# Refining a minibinder against a bacterial integrase domain

The target was a bacterial protein containing an integrase catalytic domain, and the sequence used may cover only one domain of it.

Target sequence: MSKSTYYFELSKINVLELRNKTLMSIIQEIFTHHKGRYGVRRVHGELVNRGFRVNHKRVQRLMRVMRLSGKRPKEKYHSYLGEAGRVADNIINRDFSTTAHLQKWTTDVSQFTFQWGKCYLSPILDMHTNEIISYDLSLHPDLKQIKRMLSKAFKRFSTFKGLGFHSDQGWQYRHDYFIGSLKEHGIIQSMSSKANCYDNGIMESFFGRLKNEMYYGYEHEFVSFAEFSQAVKEYIYYYNNERIQKKTAWIPPAKYREASMQRR

The starting site mixed charged side chains with exposed aromatic and aliphatic patches. An 86-residue minibinder lay across it with both of its helices.

Starting binder sequence: GERERERERQERELIEEILDFRAIRRMLDRAIDEQYEILIELRRSGASREEIREAEEKYRILIEQYATNNEVIEELYRELRAVRAQ

A model of the two together, with the target as the first chain:
């Protein structure tokens, strides 16, 4: 899949993106119209006067992300995403719960852009422990990448019967190889509908943390695929085995998995 | 009871906000990638230093917004866990 085709697929507007883009655009307009004199309270009041149903805390969080403060003119702190758009209805069915590891896995693919080209990270994440079970980094987002990722994951455990494996509706997850591999291991495949993007939230948070901590702002420092590959390997090892998280009781994901296995 | 319904309402509201800020994160992801592409092309084409600095500033601001958005999402998840623990 070419980069242009991949970006075109990712640029499709969904309901939540449109709603937030519209709201942020209106917040920016109100803030600019009043020359940055409106704080959260007044911006919220104006939104309510215009018929928007939005609570004060949400406005506060949006303005924080947009870097808007009522004490200064904010011309240099604009949200570059503030374009108006249509809001569509959502029906979302959400299930975050797990009680142990090997109950729900999720996967997704993220693209990384450099001066020398692009590459694609395809990890598997355990939704209970936040552990990256396996991954594959490749210059080509093809079936071979998926095969390598799955092979590494399947070597780690003796049984997978009843495991739920969640993804979006990407072509790779609808491929006969992926479907057949999951069935062969007794794994139950699950795919998000367009309206239920929430099931990938834990994976998106992993990508967000990785991009924030090692990628965005450092792109020019990685001069080759081999160099980035080594950095990703080191980061995922660190993330799994050394990086403590409040969500897992200040224990790294791999140790959290070990601790939950001993409680049986 | 009424306390259990209020807890469920608070939980739904937090989940909705998490979804909203996750959507904003996706938009920031795309915007940062797009801005980086612009920056590469400006440097490759020999654009003026002023033009490059303006593009770099926009790129930097987007990255900061992305980082702040991640902090907001983490705070919302903490609030959600606190509500569920009640």
């Amino acid at each position: 899949m070419s980069k242009s085709t991949y970006y075109f697929e990712l640029s499709k507007i969904n309901v939540l993106e449109l709603r937030n883009k519209t709201l942020m655009s209106i917040i920016q307009e109100i803030f600019t119209h009043h020359k940055g004199r409106y704080g959260v309270r007044r911006v919220h009041g104006e939104l309510v006067n215009r018929g928007f149903r939005v609570n004060h805390k949400r406005v506060q969080r949006l303005m924080r992300v947009m870097r808007l403060s009522g004490k200064r003119p904010k011309e240099k702190y604009h949200s570059y995403l503030g374009e108006a758009g249509r809001v569509a209805d959502n029906i979302i069915n959400r299930d975050f719960s797990t009680t142990a590891h090997l109950q729900k896995w999720t996967t997704d693919v993220s693209q990384f852009t450099f001066q020398w080209g692009k590459c694609y990270l395809s990890p598997i994440l355990d939704m209970h422990t936040n552990e990256i079970i396996s991954y594959d980094l490749s210059l080509h987002p093809d079936l071979k990448q998926i095969k390598r990722m799955l092979s590494k994951a399947f070597k780690r455990f003796s049984t997978f019967k009843g495991l739920g494996f969640h993804s979006d509706q990407g072509w790779q997850y609808r491929h006969d190889y992926f479907i057949g591999s999951l069935k062969e291991h007794g794994i139950i495949q699950s795919m998000s509908s367009k309206a239920n993007c929430y099931d990938n939230g834990i994976m998106e948070s992993f990508f967000g943390r990785l991009k924030n901590e090692m990628y965005y702002g450092y792109e020019h420092e990685f001069v080759s695929f081999a160099e980035f590959s080594q950095a990703v390997k080191e980061y995922i090892y660190y993330y799994n085995n050394e990086r403590i998280q409040k969500k897992t009781a200040w224990i790294p994901p791999a140790k959290y998995r070990e601790a939950s296995m001993q409680r049986r | 009871g009424e306390r259990e319904r209020e807890r469920e309402r608070q939980e739904r509201e937090l989940i909705e906000e998490i979804l909203d800020f996750r959507a904003i994160r996706r938009m920031l992801d795309r915007a940062i990638d797009e801005q980086y592409e612009i920056l590469i092309e400006l440097r490759r084409s020999g654009a003026s230093r002023e033009e490059i600095r303006e593009a770099e500033e926009k790129y930097r601001i987007l990255i900061e917004q992305y980082a702040t958005n991640n902090e907001v999402i983490e705070e919302l998840y903490r609030e959600l866990r606190a509500v569920r623990a009640q």

Binder helix 1 formed salt bridges with target residues including R61, E204 and K211, while helix 2 met target R64, V65, Y216 and E219. All structures and binding outcomes here were computed predictions, with nothing measured experimentally. Each candidate was compared with the parent sequence it came from, meaning the best design up to that point.

## Candidate 1: E16D

E16D was predicted to be tolerated, with no clear change. Neither glutamate nor the shorter aspartate made steady contact with the target from this helix 1 position, and the charge was preserved. The parent sequence was kept.

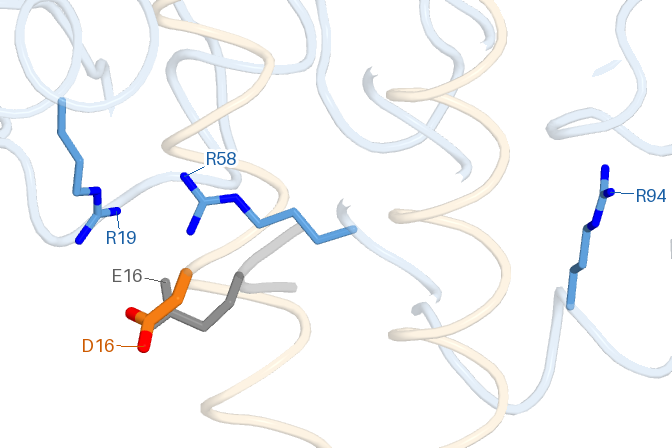
E16D is shown with the old side chain in gray, the new one in orange, and target R19, R58 and R94 in blue. Throughout, dashed lines are the polar contacts of just the one model drawn; the text follows the consensus of the predictions, so the two can differ.

## Candidate 2: I73L

In helix 2, I73L was predicted to be neutral. Neither hydrophobic isomer engaged the target steadily. Binder I61 picked up packing against target R67 without evident benefit, and the mutation was not retained.

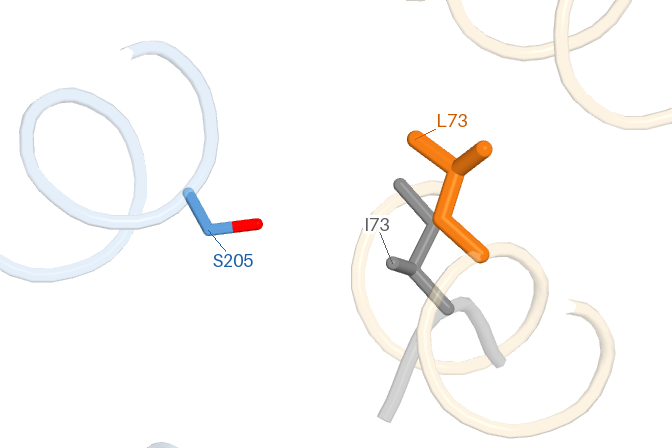
Binder I73L is shown with target S205.

## Candidate 3: R22E and R25Q

Together, R22E and R25Q were predicted to be damaging. In helix 1, R22 had hydrogen-bonded to the backbone of target C197 and formed a salt bridge with target E204, against which binder R25 also rested.

The mutant could not be placed reliably, so its contacts were unknown. Removing positive charges and adding a negative one beside target E204 plausibly caused repulsion, though neither mutation was tested alone. Both were discarded.

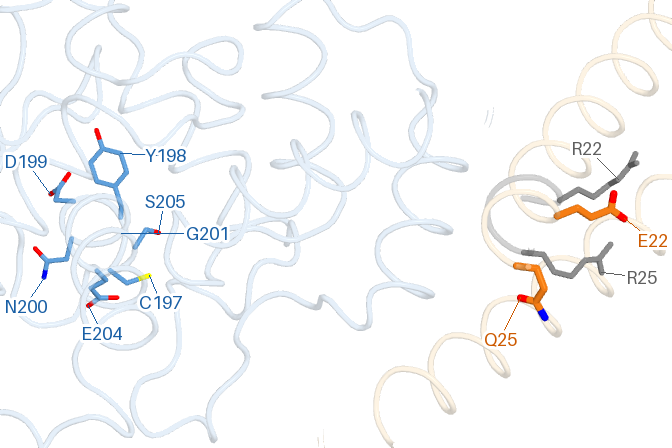
R22E and R25Q appear with target residues including C197, Y198 and E204.

## Candidate 4: R78E

R78E was predicted to be advantageous. The arginine, late in helix 2, had no steady partner, whereas glutamate formed a salt bridge with target K246. Reversing the charge probably suited this basic patch.

Elsewhere, binder N70 gained packing and a backbone hydrogen bond at target G208, and binder Y59 settled against target G217, while binder E37 lost its salt bridge to target K118. This candidate became the parent sequence.

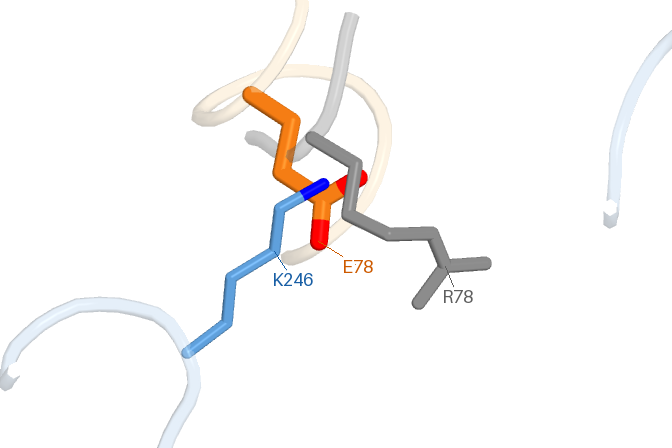
Binder R78E is shown with target K246.

## Candidate 5: E37I, Y66F and E74I

The combination of E37I, Y66F and E74I was predicted to be damaging. Binder E37 had only grazed target T113 and K118, and isoleucine there found no steady contact. Binder F66 kept the tyrosine's packing against target G208 and Y216 but exchanged target N212 for K211.

E74I replaced a salt bridge to target R209 with glancing contact at target S205 and R209. Losing that charge pair was a plausible cause, but the effects could not be separated. The parent sequence stood.

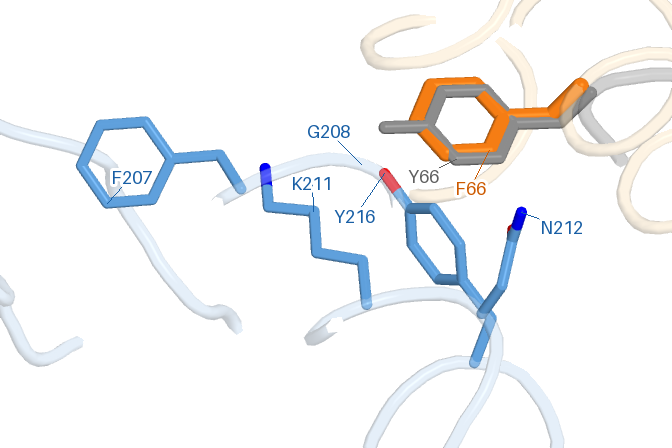
Y66F appears with target F207, G208, K211, N212 and Y216.

## Candidate 6: A23T and Y77V

A23T with Y77V was predicted to be severely damaging. In helix 1, threonine lay against target L16 and E17 as alanine had. In helix 2, Y77 had touched target Y198 and hydrogen-bonded to the backbone of target C197, and valine, short and without a hydroxyl, did neither.

The binder also shifted: its R26 switched from target E17 to E204, and its Y59 lost hold of target G217. Removing the tyrosine may have driven this, although A23T could have contributed. Neither was kept.

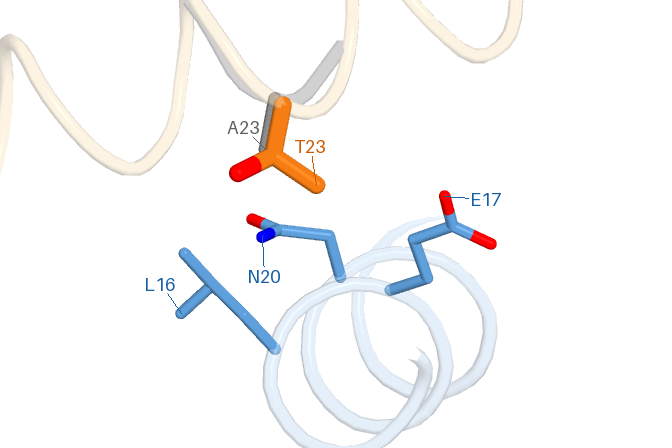
A23T is shown with target L16, E17 and N20.

## Candidate 7: E17R and R22L

Pairing E17R with R22L in helix 1 was predicted to be strongly damaging. Binder E17 had lain against target R58 and R61, forming a salt bridge with the latter, while arginine found no steady partner. Binder L22 touched target E204 but could not reproduce R22's salt bridge to it or the hydrogen bond to target C197.

The binder adopted a different pose. As in candidate 3, losing R22 was a reasonable but unproven explanation, and the parent sequence was unchanged.

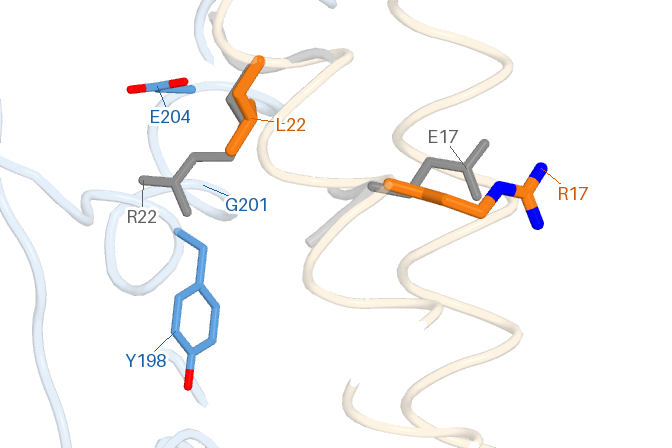
R22L and E17R appear with target Y198, G201 and E204, with the old binder laid onto the new pose.

## Candidate 8: T68I

T68I was predicted to be tolerated, leaving the design about level. Both threonine and the more hydrophobic isoleucine rested against target R64 and V65, perhaps because they share a branched shape. Binder I61 gained contact with target R67, but the candidate was not adopted.

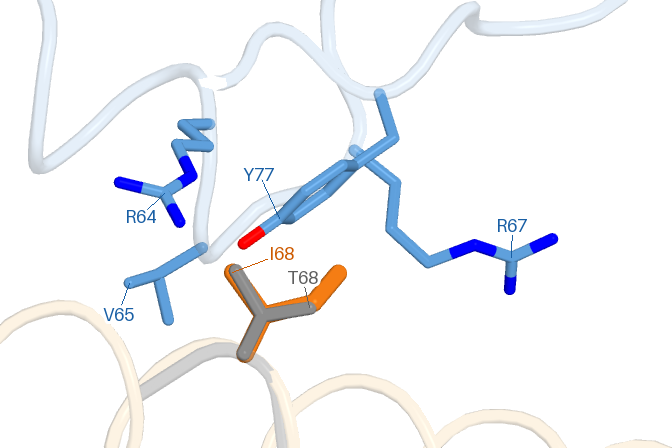
T68I is shown with target R64, V65, R67 and Y77.

## Candidate 9: Y36F, I40V and T68I

Combined, Y36F, I40V and T68I were predicted to be advantageous. In helix 1, F36 kept the tyrosine's packing against target F114 and E219 but not T113, and the smaller V40 only brushed target Q115, where isoleucine had packed. Binder I68 stayed against target R64 and V65, while binder Y77 lost its hydrogen bond to target C197.

These contacts did not explain the gain, though T68I's neutrality alone pointed toward the helix 1 changes. All three mutations entered the parent sequence.

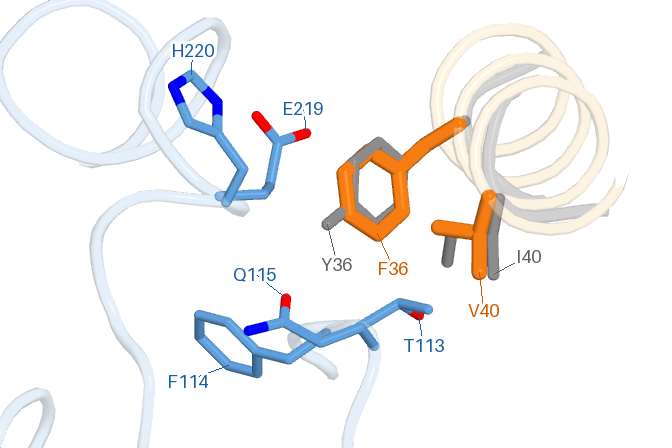
Y36F and I40V appear with target T113, F114, Q115, E219 and H220.

## Candidate 10: F36Y

The reversion F36Y was predicted to be damaging. Tyrosine regained target T113 while keeping target F114 and E219, so added contact did not mean a better design. This single change showed that phenylalanine was preferred here, possibly because a hydroxyl is costly to shield from water in this patch. Binder F36 stayed.

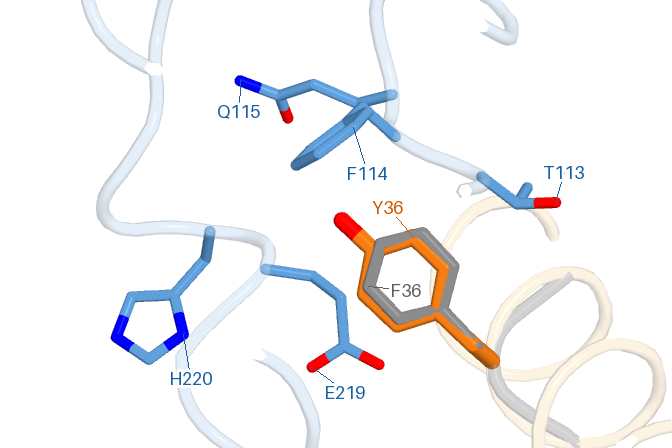
F36Y appears with target residues including T113, F114 and E219, with the old binder laid onto the new pose.

## Candidate 11: R26F

On its own, R26F was predicted to be severely damaging. This helix 1 arginine had formed a salt bridge with target E17. Phenylalanine instead lay against target E204, and binder M27 gained contact with target K21. A neutral ring was probably a poor substitute for a positive charge among acidic neighbors, and R26 was retained.

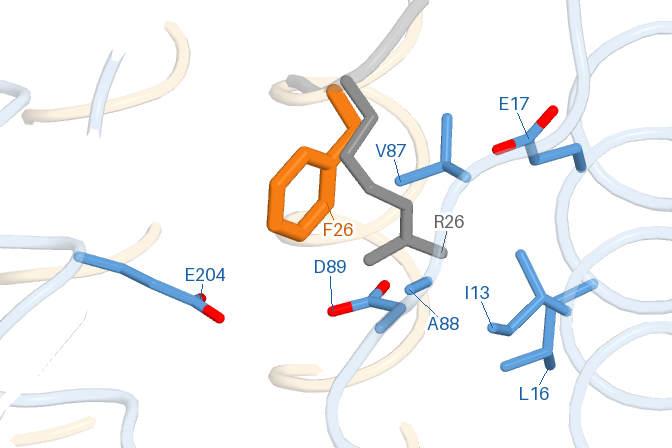
R26F is shown with target residues including E17, V87 and E204.

## Candidate 12: Y59K

Y59K, in helix 2, was predicted to be damaging. Tyrosine had packed against target G217 and E219, hydrogen-bonding to the former's backbone and to the latter. Lysine offered only a salt bridge to target E219, which apparently did not make up for the ring and its hydroxyl. The parent sequence kept Y59.

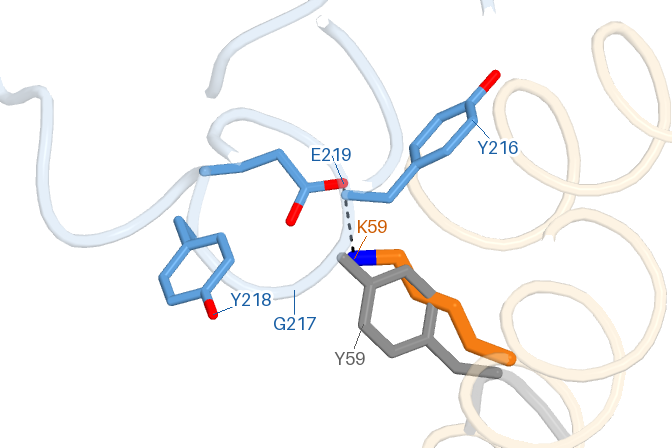
Y59K appears with target Y216, G217, Y218 and E219.

## Candidate 13: E74A and L76I

The helix 2 pair E74A and L76I was predicted to be highly damaging. Alanine abolished the salt bridge to target R209, whereas isoleucine preserved leucine's packing against target R61. New contacts elsewhere, including a salt bridge from binder E79 to target K57, did not compensate.

As in candidate 5, suspicion fell on losing binder E74, although the branched isoleucine might also have strained the helix. Both mutations were dropped.

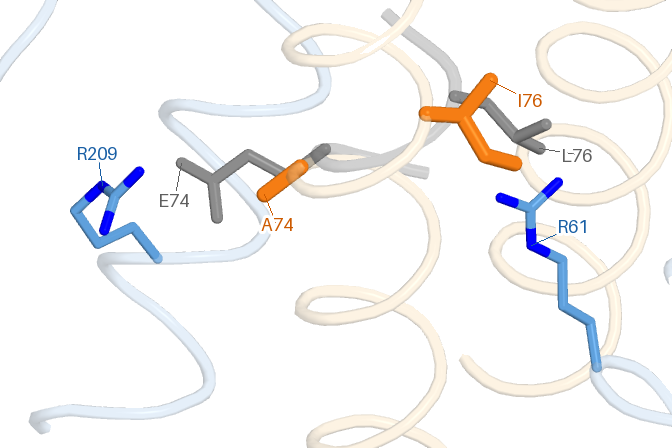
L76I and E74A are shown with target R61 and R209.

## Candidate 14: G1S and E17K

G1S with E17K was predicted to be strongly advantageous. Neither glycine nor serine at the binder's N-terminus held a steady contact. Binder K17 gave up glutamate's contacts with target R58 and R61 and found no replacement.

The pose shifted, however: binder D20 formed a salt bridge with target R86, and binder R22 gained packing and a backbone hydrogen bond at target Y198. A positive charge at binder position 17 may have disfavored the old placement near target arginines. Candidate 7 also had that charge and also moved, but lacked R22, which might explain its opposite outcome. Neither mutation was isolated, and both passed into the parent sequence.

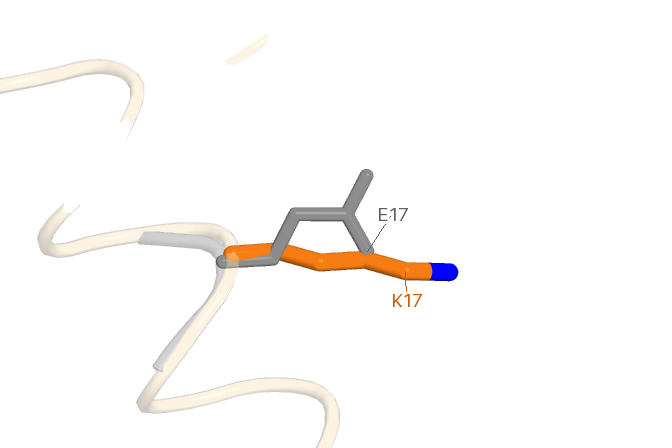
E17K is shown with the old binder laid onto the new pose and no target residue close enough to draw.

## Candidate 15: D33K, Y66F and E74R

Introducing D33K, Y66F and E74R was predicted to be severely damaging. Binder D33 had skimmed target T113, Y215 and Y216, binder Y66 had rested on target G208 and Y216, and binder E74 had by now paired with target R42.

No reliable placement emerged for the mutant. An arginine facing target R42 could have caused repulsion, but the other mutations could not be cleared. The parent sequence was kept.

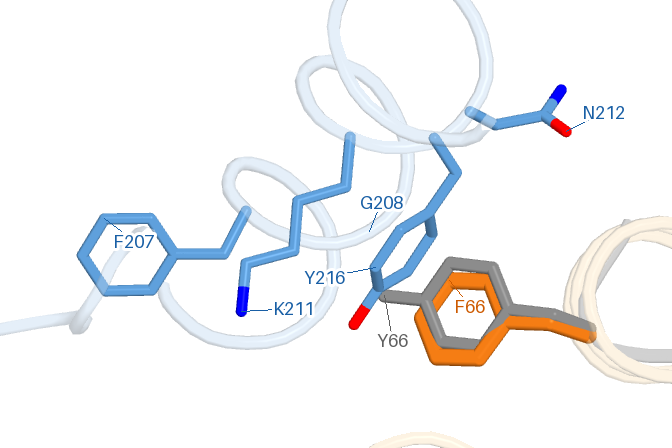
Y66F appears with target F207, G208, K211, N212 and Y216, with the variant laid onto the earlier design's pose.

## The final design and what the predictions favored

Candidate 14 was the best overall, carrying G1S, E17K, Y36F, I40V, T68I and R78E. It was predicted to be far better than the start, with a confidently modelled interface.

Final binder sequence: SERERERERQERELIEKILDFRAIRRMLDRAIDEQFEILVELRRSGASREEIREAEEKYRILIEQYAINNEVIEELYEELRAVRAQ

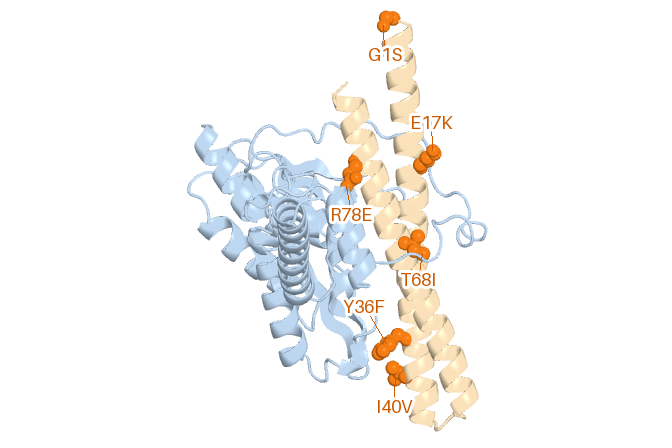
The final complex is shown with the target in pale blue, the binder in pale orange and side chains that differ from the start as orange spheres.

The predictions favored charges matched to each local patch. In helix 1, R22, R25 and R26 gathered around target E204, with R22 also bonding to the backbone of target C197 and Y198. Binder D20 and D29 paired with target R86 and K211, respectively. In helix 2, E74 met target R42, and E78 met target R41 and K246. Lysine at binder position 17 accompanied the favored pose without making steady contact itself.

Aromatic and aliphatic side chains carried much of the rest. Phenylalanine was preferred at binder position 36, beside target F114, and tyrosine at 59, where it both packed and hydrogen-bonded. Binder I32, I63 and Y66 surrounded target Y216.

Conservative single changes at binder positions 16, 68 and 73 made little difference. The predictions argued directly against R26F, F36Y and Y59K and, less certainly because other mutations came along, against replacing binder R22, E74 or Y77.